The nanobody covered a stretch of β-sheet and its adjoining loops on Imm1, an immunity protein from Bacteroidota. This surface combined exposed aromatic side chains with clusters of acidic ones. All structures and binding effects described here were inferred by computation rather than observed.

Target sequence: MIGAQFLIEDFKSDSNINDYKPYFLDYEANINEYSNSGYFEYKNEEGGDITLFFVAVNGKFSLRYDDNIPNSSSEPSYYSIGNPDSINQIIDAGDENMIPLGSLLDADTAWLVINEFFEHPKQKSTSIKWVNAEQLDWDGVE

Starting binder: QVQLVESGGGLVQAEGSLRLSCLVSGDKFSFYTMGWYRQAPGKQREFVARIFWNGYTTYADSVRGRFTISKDNSKKTLYLQMGSLQPEDTAVYYCRLSSGRSYWGQGTQVTVSS

Predicted complex (target, then binder):
Amino acid sequence: MIGAQFLIEDFKSDSNINDYKPYFLDYEANINEYSNSGYFEYKNEEGGDITLFFVAVNGKFSLRYDDNIPNSSSEPSYYSIGNPDSINQIIDAGDENMIPLGSLLDADTAWLVINEFFEHPKQKSTSIKWVNAEQLDWDGVE
Amino acid sequence: QVQLVESGGGLVQAEGSLRLSCLVSGDKFSFYTMGWYRQAPGKQREFVARIFWNGYTTYADSVRGRFTISKDNSKKTLYLQMGSLQPEDTAVYYCRLSSGRSYWGQGTQVTVSS
Repeated sequence: MIGAQFLIEDFKSDSNINDYKPYFLDYEANINEYSNSGYFEYKNEEGGDITLFFVAVNGKFSLRYDDNIPNSSSEPSYYSIGNPDSINQIIDAGDENMIPLGSLLDADTAWLVINEFFEHPKQKSTSIKWVNAEQLDWDGVE
Repeated sequence: QVQLVESGGGLVQAEGSLRLSCLVSGDKFSFYTMGWYRQAPGKQREFVARIFWNGYTTYADSVRGRFTISKDNSKKTLYLQMGSLQPEDTAVYYCRLSSGRSYWGQGTQVTVSS
């Protein structure tokens, strides 16, 4: 069961992935003037959660995978890598929602990762490369 | 929805210190970028300090070395420790939370007398 905080909508604890498909795959027809971000959440039965955050920029999407399951051996946060050359270039995606420019994925790729999250939330997608969020250069952000 | 309530402002002498607090209601506190802004009379609101979801911080040049932003995830509270205060630091201070849209507090007045 995947929860969703989608744009300006109230949180839904049992979300339907098909409700979100038009935003990702037909972005220009579904632009929201008040929000460009949200998250999908898996609550682990034994405690903790895993969250997939998204931020939209001009029809591309930055994804962050946060694993907060207690005693996990992995680092807690990873950003998608769309373009490794700009992964350390932190930008303002609106309202100081700061993301790595290189984390932006094409719509089809982002949607594939989101589908995988709904099917297998405990496994970070192997369809893309990820970077440990703490290894990025946040110090130069203004 | 998210609500932000600032406290800790007041009147202080130059070279003095104040600590501002911002209590945040809502989910996912530890995952948002948050910051402090200020607005002096007749001026535009300006950035003071920011703390990212992962704990990294940035500061305006005018406050670097004097102010410290921090947060306490268990108390859902953002802090601004202000030291070596000067009259030009006089302003209304606002906390901000960014989650794809901005949420702002009502502001707290800081007045630094010479």

Residues are numbered sequentially along each chain, not by an antibody convention. Initially, the binder's CDR1 loop lay across the sheet near target Y39 and F53, CDR2 reached toward target W138, and CDR3 met target S37, D95 and E96. Each variant was made from the best design so far, the incumbent, and compared with it.

## Variant 1: K28G

Once K28G was made, the binder was predicted to grip the target more loosely than the incumbent did. In CDR1, K28 had rested against target Y39, formed salt bridges with E41 and D49, and hydrogen-bonded to T51. Glycine could supply none of this, a plausible cause of the loss, although the variant could not be placed reliably. The starting design remained the incumbent.

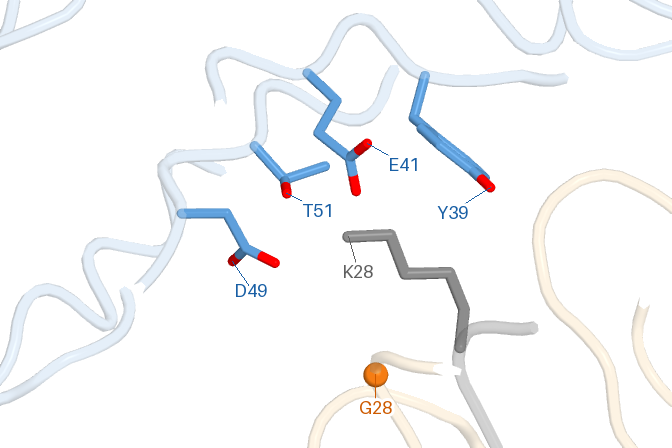
K28G is shown with the old residue in gray, the new in orange, and target Y39, E41, D49 and T51 in blue. Each close-up shows one of several predicted models, with close polar atoms joined by dashes; only those that persist from model to model count as bonds in the text.

## Variant 2: K28I, F31D, R96K

The predicted outcome of K28I, F31D and R96K for target engagement was a loss. Binder F31 had lain against target F53, D66 and N68, while R96 in CDR3 had paired with target D95 and E96. The new contacts were uncertain, but removing the charge of K28 and exchanging a ring for a carboxylate probably suited this acidic surface poorly.

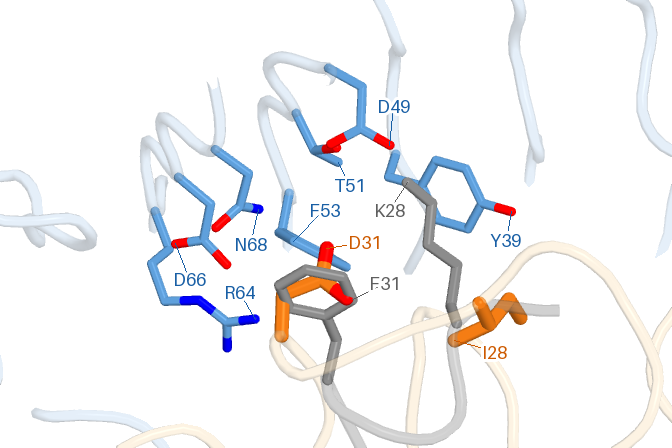
F31D and K28I are shown among target Y39, D49, F53, R64 and D66.

## Variant 3: F52L

With the incumbent as the baseline, F52L raised predicted affinity. In CDR2, leucine touched the same hydrophobic target residues as phenylalanine had: M98, W138 and V141. Elsewhere, binder K28 gained packing against target T51 and F53, while binder T58 lost target V141. The smaller side chain may have let the loops settle more comfortably. This variant became the incumbent.

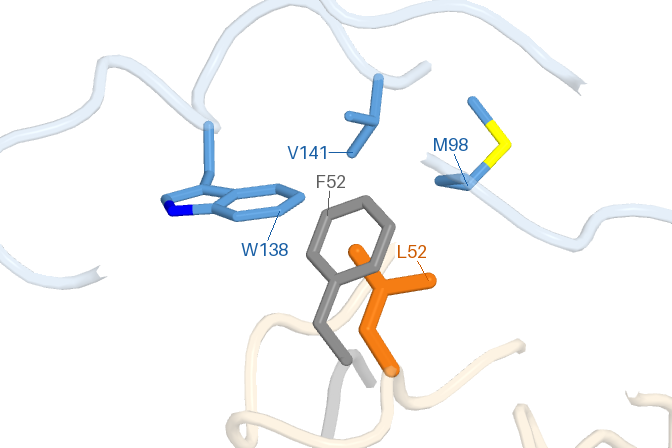
F52L is shown beside target M98, W138 and V141.

## Variant 4: K28R, Y56L, S99H

There was reason to expect that K28R, Y56L and S99H made binding much weaker. The replacements altered the lysine paired with target E41 and D49, a CDR2 ring lying on target W138, and a CDR3 serine whose backbone bonded to target S37 and N97. With every loop changed and no dependable model of the complex, the cause remained open.

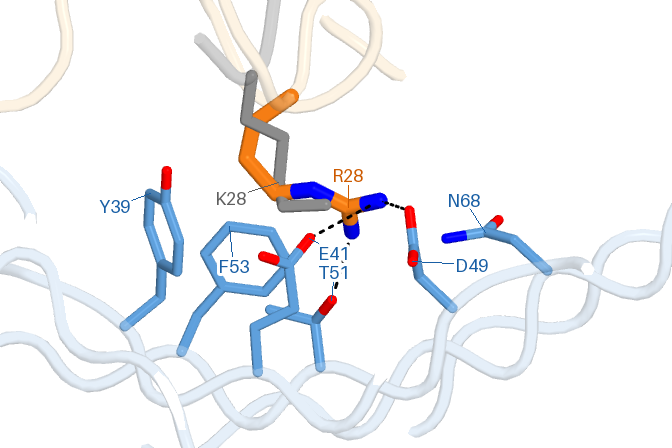
K28R is shown with target Y39, E41, D49, T51 and F53.

## Variant 5: F31W

Modelling suggested that F31W might render the binder less potent at binding than the incumbent. Tryptophan kept phenylalanine's contacts with target G38, Y39 and F53 but lost S37. Binder K28 also parted from target F53, and binder W53 lost its hydrogen bond to target Y79. The larger ring may have disturbed the seating of the binder.

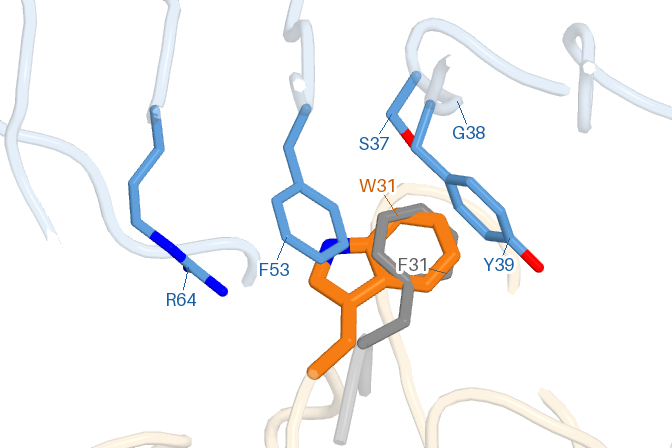
F31W is shown against target S37, G38, Y39 and F53.

## Variant 6: S102N

Once S102N was made, the binder was expected to hold the target less tightly than the incumbent did. Serine in CDR3 had only grazed target D95, whereas asparagine hydrogen-bonded to it. The backbone of binder G100 gained bonds to target S35 and S37, but binder K28 lost packing against target T51 and F53. Distant losses may have outweighed local gains, though the contacts did not settle this.

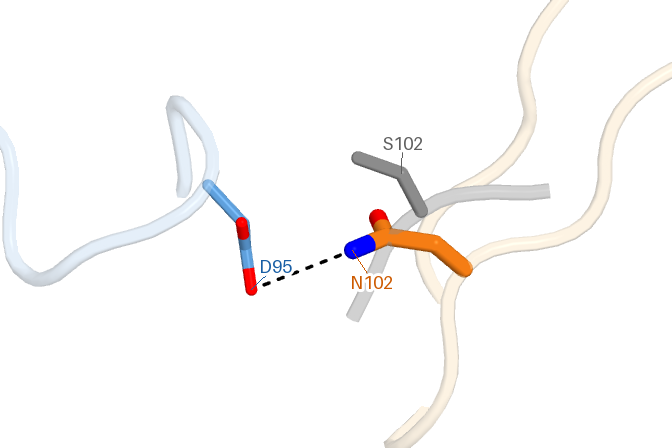
S102N is shown next to target D95.

## Variant 7: S99A, G100N, S102N

The computed outcome of S99A, G100N and S102N for target engagement was a large improvement. Binder G100 had merely skimmed the surface; N100 leaned on target Q5, hydrogen-bonded to the backbone of L7, and used its own backbone to bond to S35. Binder A99 kept the backbone bond to target S37 but not that to N97, and binder N102 again bonded to target D95.

Because S102N alone had been unfavorable, the gain presumably required one or both of its companions. The added polar reach of N100 was a plausible source, but it was not isolated. All three replacements were carried forward.

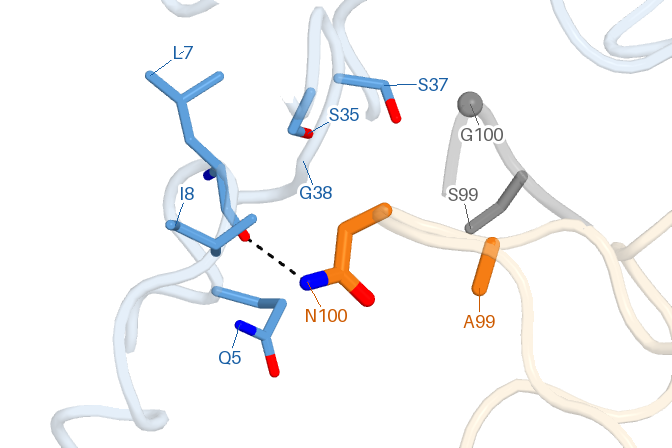
G100N and S99A are shown near target Q5, L7, S35 and S37, with the old binder laid onto the new pose.

## Variant 8: Y56H, N102T

Against the incumbent baseline, Y56H and N102T raised modelled affinity. Histidine preserved tyrosine's packing against target W138, D139 and V141, but hydrogen-bonded to the backbone of W138 and V141 instead of D139. Threonine in CDR3 gave up the bond to target D95. A compact ring able to donate and accept hydrogen bonds may have suited the target's terminal loop, although either replacement could have contributed. Both entered the incumbent.

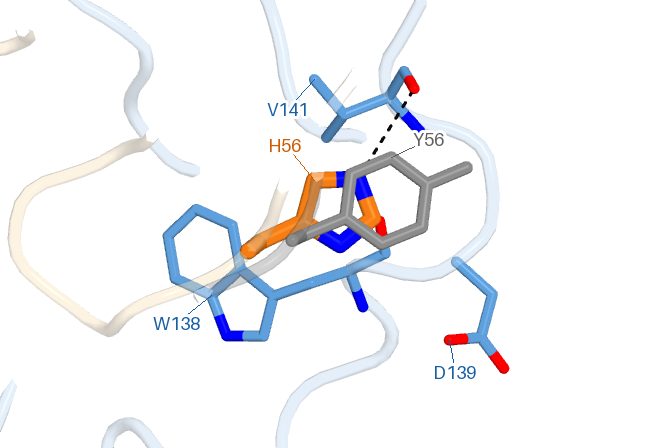
Y56H is shown beside target W138, D139 and V141.

## Variant 9: K28R, T58V, A99G

There were grounds to expect much weaker binding from K28R, T58V and A99G. Arginine kept the salt bridges to target E41 and D49 but lost packing against E41, T51 and F53. In CDR2, valine lacked threonine's hydroxyl and its bond to the backbone of target V141. Glycine retained the bond to target S37 but may have loosened CDR3. These possible costs could not be separated.

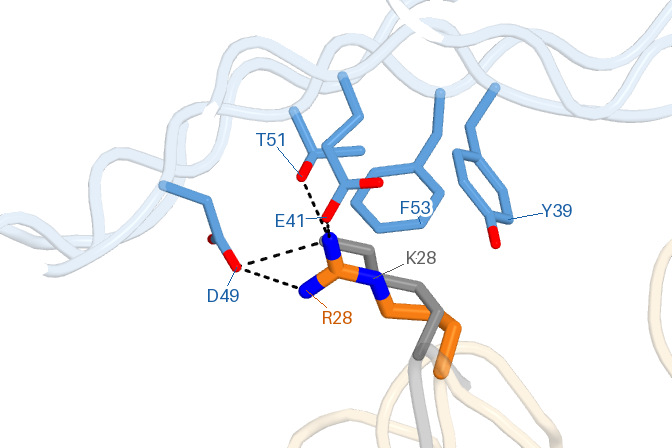
K28R is shown among target Y39, E41, D49, T51 and F53.

## Variant 10: F31L, N54Q, S98L

By prediction, F31L, N54Q and S98L could render the binder far less potent at binding than the incumbent. Binder L31 stayed on target F53 but left G38 and Y39 for R64 and D66. In CDR2, Q54 touched target W138 as asparagine had. In CDR3, L98 met target N97 but forfeited serine's bond to the D95 backbone. Losing a flat ring and a small polar residue may both have mattered.

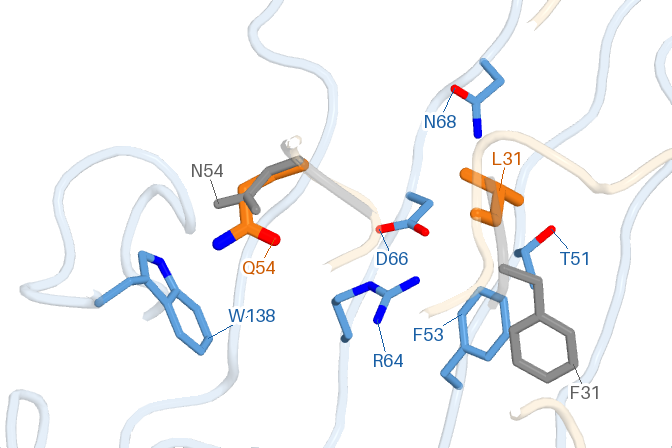
F31L and N54Q are shown with target F53, R64, D66 and W138, the old binder overlaid on the new pose.

## Variant 11: K28R

Once K28R was made alone, the modelled grip was looser than the incumbent's. Arginine hydrogen-bonded to target Y39 and kept the E41 salt bridge, but lost D49, T51 and F53 and approached the positively charged target K43. Since the salt bridges had survived in variant 9, the shared defect was reduced packing, which suggested that lysine's slender shape mattered along with its charge.

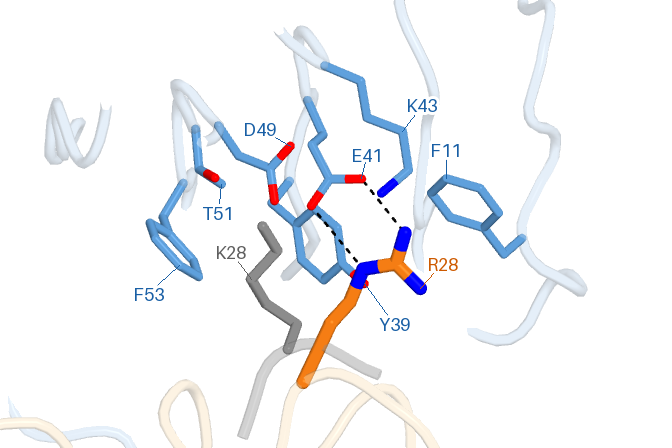
K28R is shown with target Y39, E41, K43, D49, T51 and F53.

## Variant 12: K28Y, F31I, R101K

For target engagement, the predicted outcome of K28Y, F31I and R101K was a large loss. Tyrosine retained only the contact with target Y39, leaving E41 and D49 without their lysine partner. Isoleucine held target Y39 and F53 but lost G38. In CDR3, lysine scarcely reached target I8, where arginine had rested. Lost charge pairing and thinner packing probably acted together.

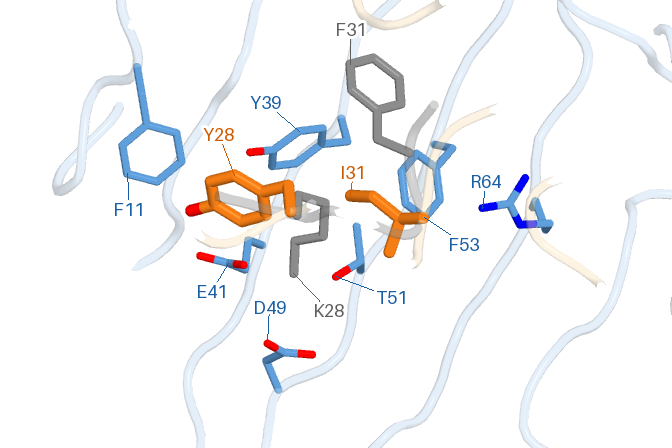
K28Y and F31I are shown against target Y39, E41, D49 and F53.

## Variant 13: D27V, T33R, N54A

Relative to the incumbent, D27V, T33R and N54A sharply lowered computed affinity. In CDR1, position 27 had little target contact before or after, while R33 exchanged threonine's bond to the backbone of target E96 for one to that of D95 and pressed against E96 and N97. Alanine largely withdrew from target W138. The whole binder shifted, perhaps to accommodate the long arginine, and its S98 lost the bond to target D95.

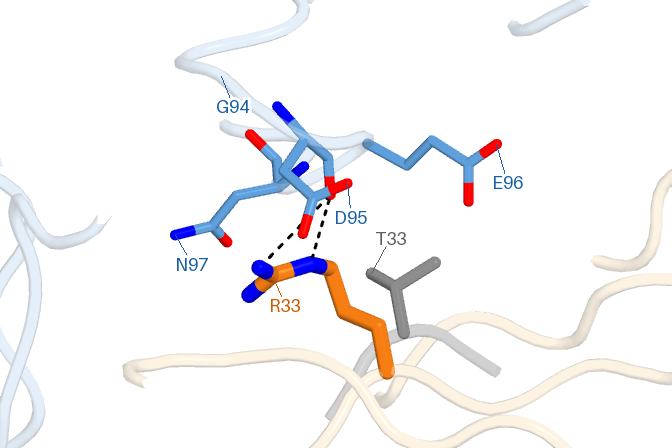
T33R is shown beside target G94, D95, E96 and N97.

## Variant 14: R96N, N100Q, R101Y

There was reason to expect that R96N, N100Q and R101Y weakened binding greatly. These CDR3 positions had supplied, respectively, salt bridges to target D95 and E96, hydrogen bonds to L7, S35 and S37, and packing against I8. No trustworthy arrangement emerged for the variant, so the loss of positive charge beside the acidic loop was only a possible explanation.

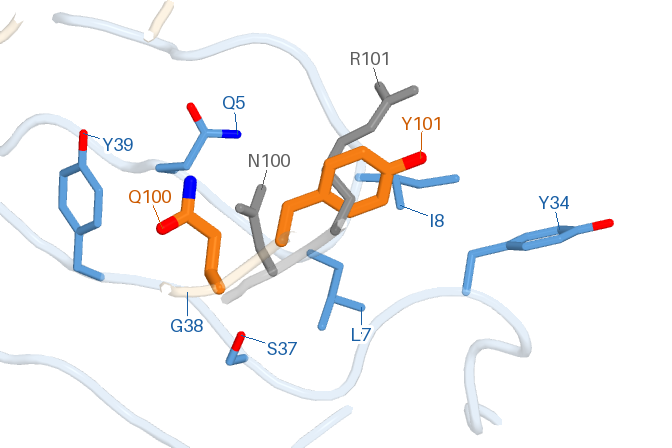
N100Q and R101Y are shown near target Q5, L7, I8 and S37.

## Variant 15: F31R, T58L, N100H

Computation indicated that F31R, T58L and N100H might leave the binder far less potent at binding than the incumbent. Arginine abandoned target G38 and Y39 and formed a salt bridge with D66, but came close to the like charge of target R64. Leucine lost the hydrogen bond to the backbone of target V141, and histidine lost those to target L7 and S37. The new ion pair apparently could not compensate.

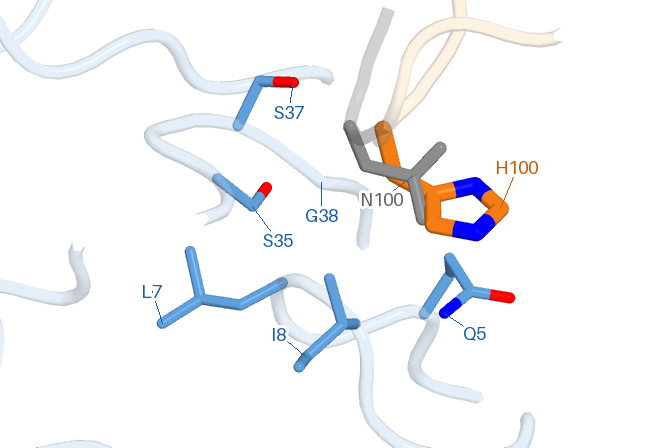
N100H is shown among target Q5, L7, S35 and S37.

## Variant 16: S30T, R50N, N100Y

Once S30T, R50N and N100Y were made, the binder was predicted to grip far more loosely than the incumbent. In CDR1, the S30 backbone had bonded to target R64; in CDR2, R50 had paired with target E96 and bonded to the E142 backbone. A short, neutral asparagine could hardly replace that arginine, and tyrosine may have been too bulky beside target L7. The variant's placement was too uncertain to confirm either idea.

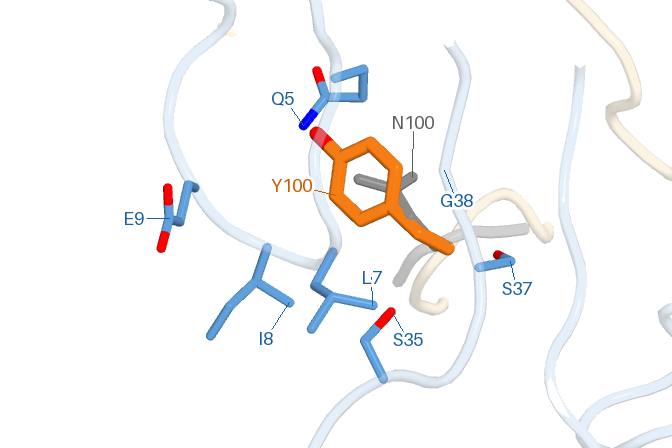
N100Y is shown near target Q5, L7, I8, S35 and S37, with the variant laid onto the earlier design's pose.

## The resulting design

The best design overall was variant 8, which differed from the start by F52L, Y56H, S99A, G100N and S102T. Its interface was modelled with confidence, and its predicted binding was far stronger than that of the starting design.

Final binder: QVQLVESGGGLVQAEGSLRLSCLVSGDKFSFYTMGWYRQAPGKQREFVARILWNGHTTYADSVRGRFTISKDNSKKTLYLQMGSLQPEDTAVYYCRLSANRTYWGQGTQVTVSS

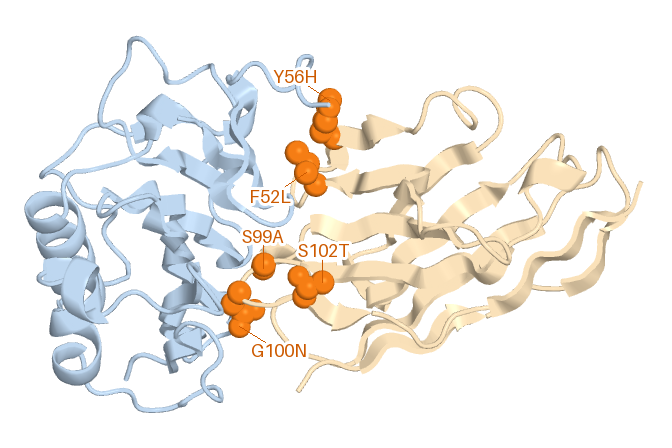
The final complex is shown with the target in pale blue, the binder in pale orange, and side chains that differ from the start as orange spheres.

## What the target wanted

The predictions favored positive charges placed precisely against the target's acids: binder K28 at target E41 and D49, binder R50 at target E96, and binder R96 at target D95 and E96. The evidence was firmest for lysine, since those arginines were changed only alongside other residues.

Hydrophobic patches favored a particular size: phenylalanine at binder position 31, against target Y39 and F53, and leucine at 52, against target M98 and W138. Binder W53 lay against target Y79 but was never varied. Exposed target backbone was best met by compact polar side chains, namely binder T33, H56, T58, S98 and N100, although none was tested alone.

The predictions argued against glycine or arginine at binder position 28, tryptophan at 31, and combinations that put bulkier residues at 33, 58, 98 or 100. As S102N showed, an added hydrogen bond did not by itself ensure stronger predicted binding.